# Side-chain swaps in a minibinder against lectoxin-Phi1

A tryptophan in a loop, followed closely by two isoleucines, marks the site examined on lectoxin-Phi1, a C-type lectin from the snake Philodryas olfersii. A second tryptophan and several charged residues lie in the same region.

Target sequence: DQHCPSGWFSHNVSCYKLINDWKTWDEAQRFCMDEQENGQLASINDVGESVKLSDEISKTWSIIDVWIGLRLSKRKSIWEWIDGSNVTQTRWEEGEPNNFLKKEFCVVLTSRSRYLKWNDKDCNRRHRFLCKF

Starting minibinder, 72 residues: SEKLKKARELFEKDPEAAYEFVKSQIPGLTIQELIDMFEEVVDNVEKYGPENVTEDDLEFFKKFVEFLEKNQ

Predicted starting complex, target first:
């Protein structure tokens, strides 16, 4: 609580906030960057983080998918975290990602997996989103 | 969820009050965006089964969408 600003929750050395506004992925990323120095759409680097985020998001309106900071780099044809973290293990929903090489894709935590798994979505769709710094 | 339960209970008594409550929880959405969101939730439950959504919640979502569509 002392580590993170009011309204943000902590895990290890990071702070997170579920933003209850609905934005495209790009708008959400801009919001996170404007909201806090070094703010980004959230990366998820380990199981403990994943479980913590699942629990915290589920305290609210837990029926709606949530943008996170994973996107397809069209230039490199790889999935990457916007904050530069390595993507070492994936948590895709079964059968995902589908057909991602044909266009730019962004990633949500799915409500149906209790925010433990990923699905690719059109980056222009509007979703709630998770900021991290 | 306590918020879903409240929205459902409000809807049974006063659909307009339920609408205002839901808007307060997800500000900045147009009525069409709310419709699209709740339809996506219903589709997810029907495709992949209920996760943390009760049968009462699903029924509420369907009725709420109908209400929003009629009051556009």
């Amino acid at each position: 609580d002392q580590h993170c600003p009011s309204g943000w929750f902590s895990h290890n050395v990071s702070c997170y906030k579920l933003i209850n506004d609905w934005k495209t992925w790009d708008e959400a990323q801009r919001f996170c960057m404007d909201e806090q120095e070094n703010g980004q759409l959230a990366s998820i680097n380990d199981v403990g983080e994943s479980v913590k985020l699942s629990d915290e998001i589920s305290k609210t309106w837990s029926i709606i998918d949530v943008w996170i900071g994973l996107r397809l780099s069209k230039r490199k044809s790889i999935w990457e975290w916007i904050d530069g973290s390595n993507v070492t293990q994936t948590r895709w929903e079964e059968g995902e990602p589908n057909n991602f090489l044909k266009k730019e894709f962004c990633v949500v935590l799915t409500s149906r997996s209790r925010y433990l798994k990923w699905n690719d979505k059109d980056c222009n769709r509007r979703h709630r989103f998770l900021c991290k710094f | 969820s306590e918020k879903l339960k409240k929205a459902r209970e409000l809807f049974e008594k006063d659909p307009e009050a339920a609408y205002e409550f839901v808007k307060s929880q997800i500000p900045g959405l147009t009525i069409q965006e709310l419709i699209d969101m709740f339809e996506e939730v219903v589709d997810n439950v029907e495709k992949y089964g209920p996760e943390n959504v009760t049968e009462d919640d699903l029924e509420f979502f369907k009725k709420f969408v109908e209400f929003l569509e009629k009051n556009q």

All interfaces were modelled, and every effect on binding was predicted from those models rather than measured. Each variant was compared with the reference, the best design up to that point.

## 1. Positions 25 and 37

Predicted affinity fell with p.Gln25Trp + p.Met37Phe, which placed aromatic rings in binder helices 2 and 3. Neither the start nor the variant had a reliable binding geometry, so contacts could not explain the result.

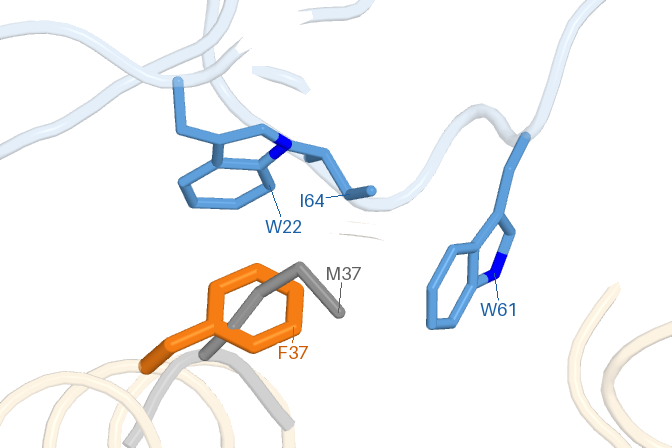
The p.Met37Phe swap, with the old side chain gray, the new one orange and target Trp22, Trp61 and Ile64 blue. The close-ups each come from a single predicted structure, whose polar contacts are dashed; the discussion ignores those that don't recur across predictions.

## 2. Position 26

The loop swap p.Ile26Phe was predicted to boost binding and became the reference. The previously uncertain complex became well defined, with binder Phe26 against target Asn20, Trp61 and Ile64. A broad ring probably covered this largely nonpolar patch better than branched isoleucine.

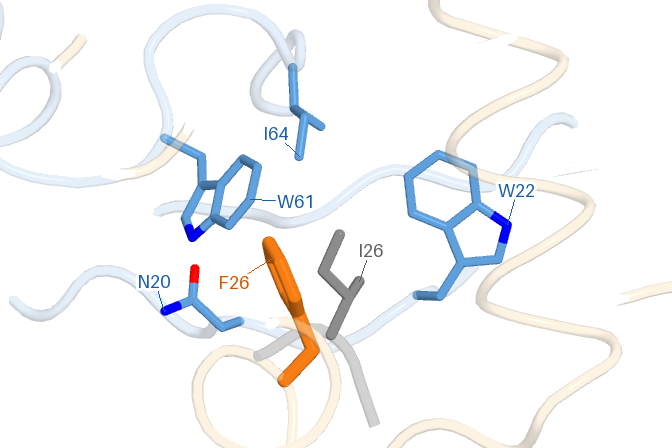
The p.Ile26Phe swap beside target Asn20, Trp22, Trp61 and Ile64.

## 3. Position 44

Predicted affinity was far lower with p.Asn44Met in helix 3. Binder Asn44 had hydrogen-bonded to target Asp65 and Lys121, whereas the variant could not be placed reliably. An amide both donates and accepts hydrogen bonds, a role methionine presumably could not fill.

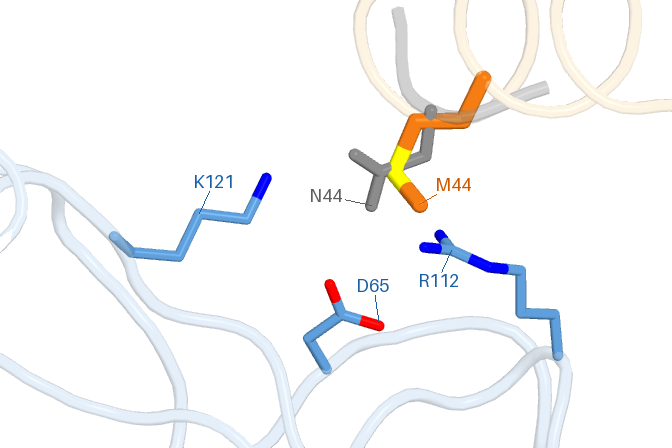
The p.Asn44Met swap near target Asp65, Arg112 and Lys121.

## 4. Position 29

The loop variant p.Leu29Tyr underperformed badly in silico. Binder Leu29 had rested against target Asp21 and Trp22, but tyrosine left the complex unresolved. Its longer, rigid side chain may have fitted that space poorly.

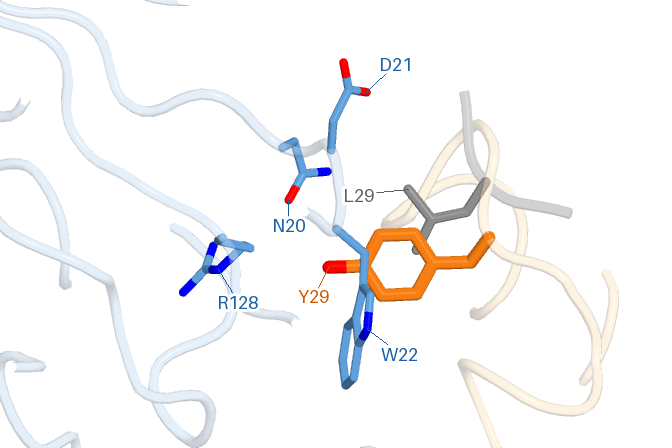
The p.Leu29Tyr swap with target Asn20, Asp21, Trp22 and Arg128.

## 5. Position 26

With p.Phe26Leu, the binder was predicted to bind more weakly. The loop gave up the ring that had met target Asn20, Trp61 and Ile64, and the binding geometry became uncertain, as with isoleucine. Hydrophobicity alone seemed insufficient here.

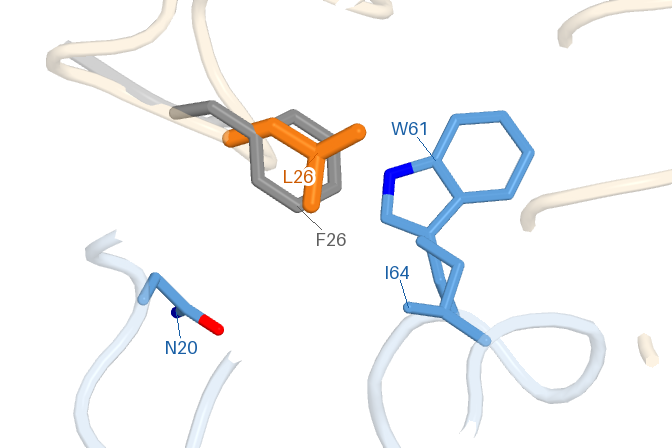
The p.Phe26Leu swap beside target Asn20, Trp61 and Ile64.

## 6. Positions 41 and 61

Combining p.Val41Trp + p.Phe61Ile, in helices 3 and 4, lowered predicted affinity. Both original residues had touched target Ile63. Binder Trp41 kept that contact and hydrogen-bonded to the same residue's backbone, while binder Ile61 had no stable partner. Binder Glu33 and Glu40 lost their packing against target Trp22, perhaps because helix 3 shifted, but neither swap was isolated.

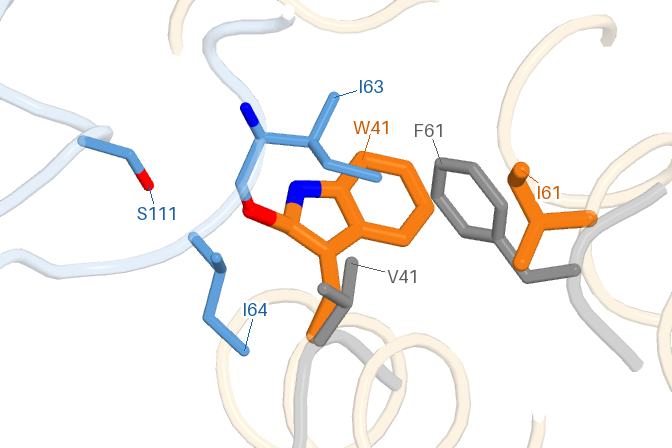
The p.Val41Trp + p.Phe61Ile swaps near target Ile63, Ile64 and Ser111.

## 7. Positions 29 and 53

The loop swaps p.Leu29Phe + p.Val53Ile were predicted to diminish binding. Binder residue 29 stayed against target Asp21 but traded Trp22 for Asn20, while residue 53 only grazed target Ile63 in either form. Target Arg125 gained a salt bridge with binder Asp43, but also an unfavorable positive neighbor, binder Lys47. Together with variant 4, this suggested that rings suited position 29 poorly.

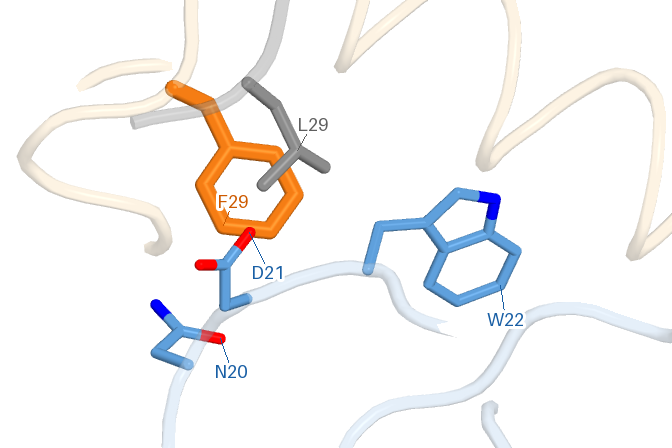
The p.Leu29Phe swap with target Asn20, Asp21 and Trp22.

## 8. Positions 3 and 40

Predicted affinity fell steeply with p.Lys3Ala + p.Glu40Tyr, in helices 1 and 3. Binder Lys3 had lain against target Trp61, and binder Glu40 had formed salt bridges with target Lys121 and Arg125 while touching Trp22 and His127. No dependable complex remained. Losing the negative charge was a plausible cause, although either swap could have contributed.

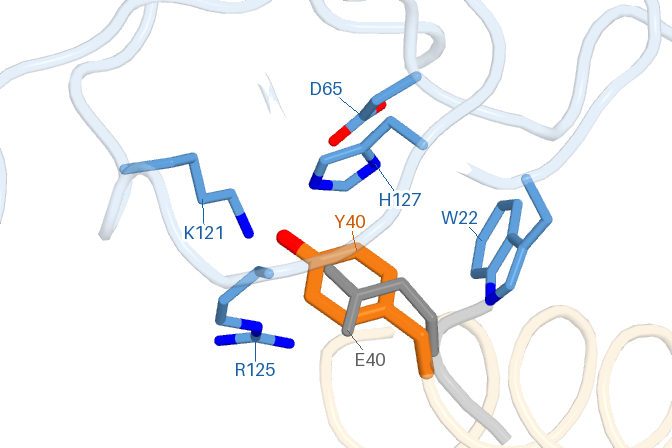
The p.Glu40Tyr swap, overlaid on the earlier design's pose, with target Trp22, Asp65, Lys121, Arg125 and His127.

## 9. Position 44

The p.Asn44Gly variant was predicted to bind far more weakly. Glycine removed the side chain that had bonded to target Asp65 and Lys121, and the binder's placement became uncertain. Glycine can also loosen a helix, but the similar result with helix-friendly methionine pointed to the missing amide.

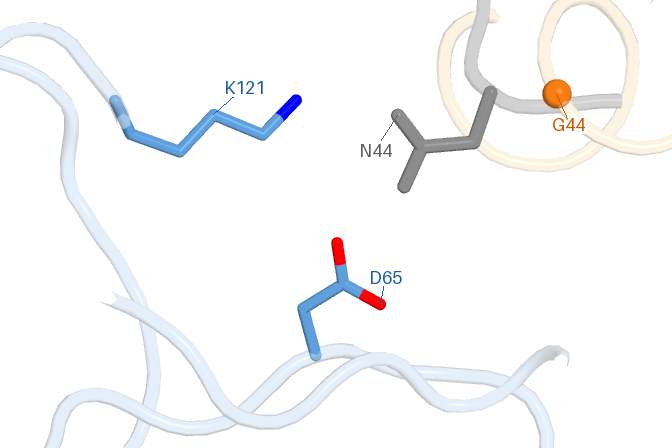
The p.Asn44Gly swap near target Asp65 and Lys121.

## 10. Position 52

Predicted affinity was essentially unchanged by the loop swap p.Asn52Leu, which was not retained. A hydrogen bond to the backbone of target Ser111 gave way to packing against target Arg112, and binder Tyr48 lost its bond to target Asn119. The gain and losses apparently balanced.

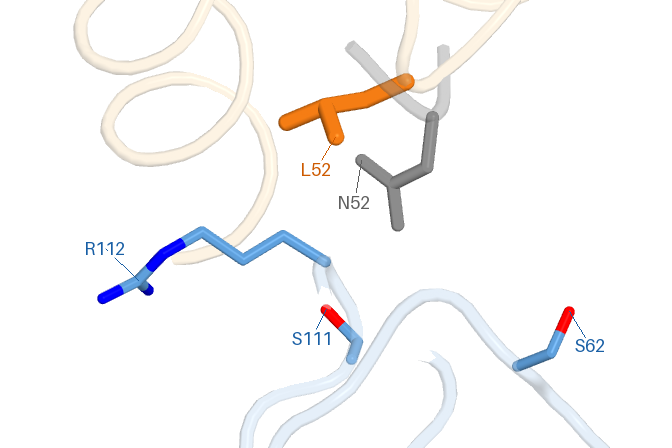
The p.Asn52Leu swap beside target Ser62, Ser111 and Arg112.

## 11. Positions 37 and 61

The pair p.Met37Leu + p.Phe61Trp underperformed in silico. Leucine kept methionine's contacts with target Trp22 and Ile64, and the new tryptophan reached target Trp61 as well as Ile63. However, binder Phe26, Leu29 and Glu33 parted from target Asn20, Asp21 and Trp22, respectively. Those losses may have outweighed the gains, which included hydrogen bonds to target Asn20 and Thr60.

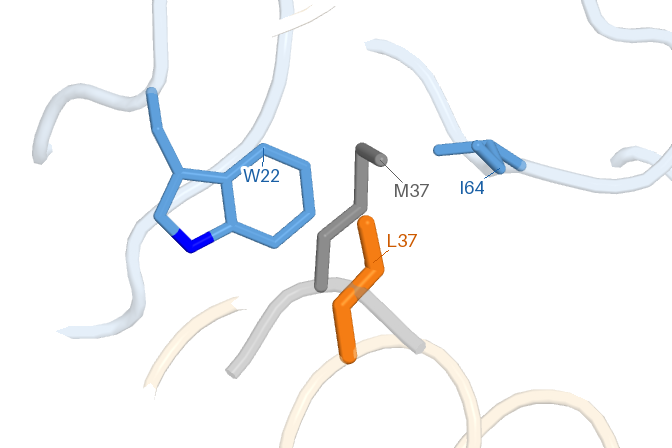
The p.Met37Leu swap with target Trp22 and Ile64.

## 12. Positions 50 and 61

Predicted affinity rose sharply with p.Pro50His + p.Phe61Leu, and both swaps joined Phe26 in the reference. Binder loop residue Pro50 had made no lasting contact. Histidine hydrogen-bonded to target Ser111 and the backbones of Ser62 and Ser111, and packed against Ser111 and Arg112. Binder Leu61 only brushed target Ile63, while binder Gln25 gained a hydrogen bond to target Trp61. The histidine network was a likely contributor, but neither swap was tested alone.

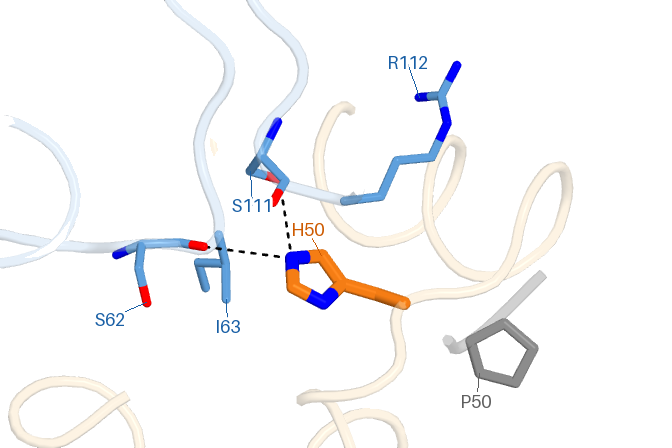
The p.Pro50His swap among target Ser62, Ile63, Ser111 and Arg112.

## 13. Position 51

The p.Glu51Pro variant outperformed the reference in silico and replaced it. Glutamate had lacked a consistent partner, whereas proline lay against target Arg112, and binder His50 now also reached target Ile63. Proline's restricted backbone may have steadied the loop.

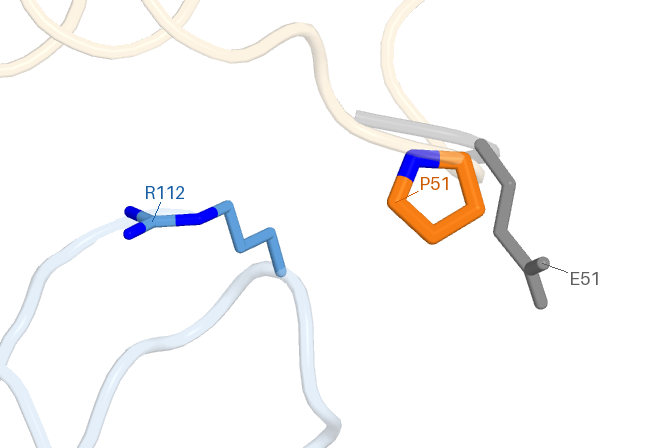
The p.Glu51Pro swap beside target Arg112.

## 14. Positions 33 and 38

Predicted affinity was lower with p.Glu33Thr + p.Phe38Trp in helix 3. Threonine preserved the contact with target Trp22, and tryptophan extended phenylalanine's reach from target Trp61 to Ile63 and Ile64. Binder Gln25 lost its hydrogen bond to target Trp61, a cost the extra packing possibly failed to offset.

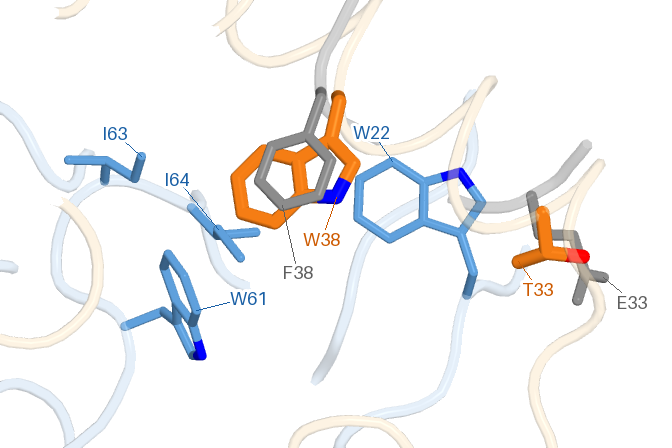
The p.Glu33Thr + p.Phe38Trp swaps with target Trp22, Trp61, Ile63 and Ile64.

## 15. Position 61

In helix 4, p.Leu61Asp was predicted to diminish binding. Leucine had packed against target Ile63, but aspartate made no persistent contact. Binder Gln25 also lost its bond to target Trp61, and binder Val41 left target Ile64. A charge probably suited these nonpolar surroundings poorly.

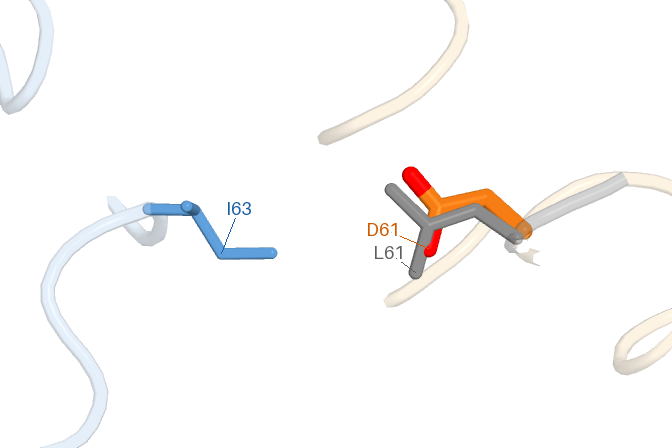
The p.Leu61Asp swap near target Ile63.

## 16. Position 37

A large fall in predicted affinity followed p.Met37Trp. Tryptophan still met target Trp22 and Ile64, but binder Glu33 and Glu40 lost contact with target Trp22, and binder Leu29 with target Asp21. Leucine had accompanied similar losses, suggesting that flexible, unbranched methionine fitted here without displacing its neighbors.

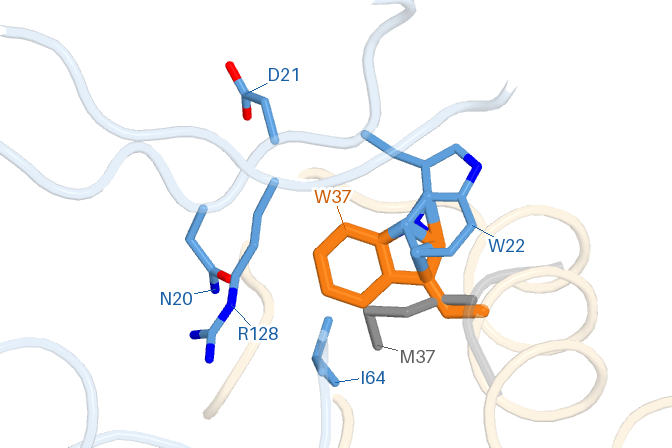
The p.Met37Trp swap with target Asn20, Asp21, Trp22, Ile64 and Arg128.

## 17. Position 26

The p.Phe26Tyr variant was predicted to bind more weakly. The ring still met target Asn20, Trp61 and Ile64, though binder Gln25 lost its hydrogen bond to target Trp61. The added hydroxyl gained no bond to the target and may have been costly to bury.

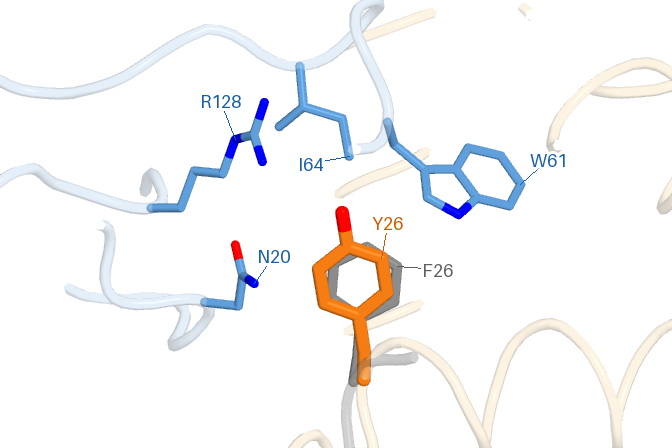
The p.Phe26Tyr swap beside target Asn20, Trp61, Ile64 and Arg128.

## Final design

Variant 13, carrying p.Ile26Phe + p.Pro50His + p.Glu51Pro + p.Phe61Leu, was the best overall. Its interface was modelled with confidence, and it was predicted to bind far more tightly than the start.

Final sequence: SEKLKKARELFEKDPEAAYEFVKSQFPGLTIQELIDMFEEVVDNVEKYGHPNVTEDDLEFLKKFVEFLEKNQ

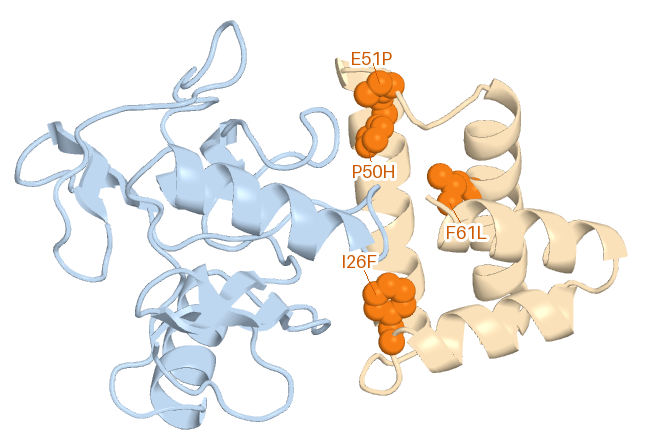
The final complex, with the target pale blue, the binder pale orange and side chains that differ from the start as orange spheres.

## What the target wants from a binder

The predictions favored well-fitted nonpolar side chains over target Trp22, Trp61, Ile63 and Ile64. On the binder, that meant phenylalanine at 26, leucine at 29 and flexible methionine at 37, supported by Phe38, Val41 and Leu61.

Around this patch they favored matched polar groups: an amide at binder position 44 for target Asp65 and Lys121, and probably an acid at 40 for target Lys121 and Arg125. Histidine at 50 and proline at 51 engaged the target's Ser111–Arg112 loop, although the evidence for 40 and 50 came only from paired swaps.

The predictions disfavored aliphatic residues or tyrosine at 26, rings at 29 and 37, loss of the amide at 44, and aspartate at 61. Every variant that added a tryptophan underperformed in silico, even where it gained contacts, which suggested that fit mattered more than bulk.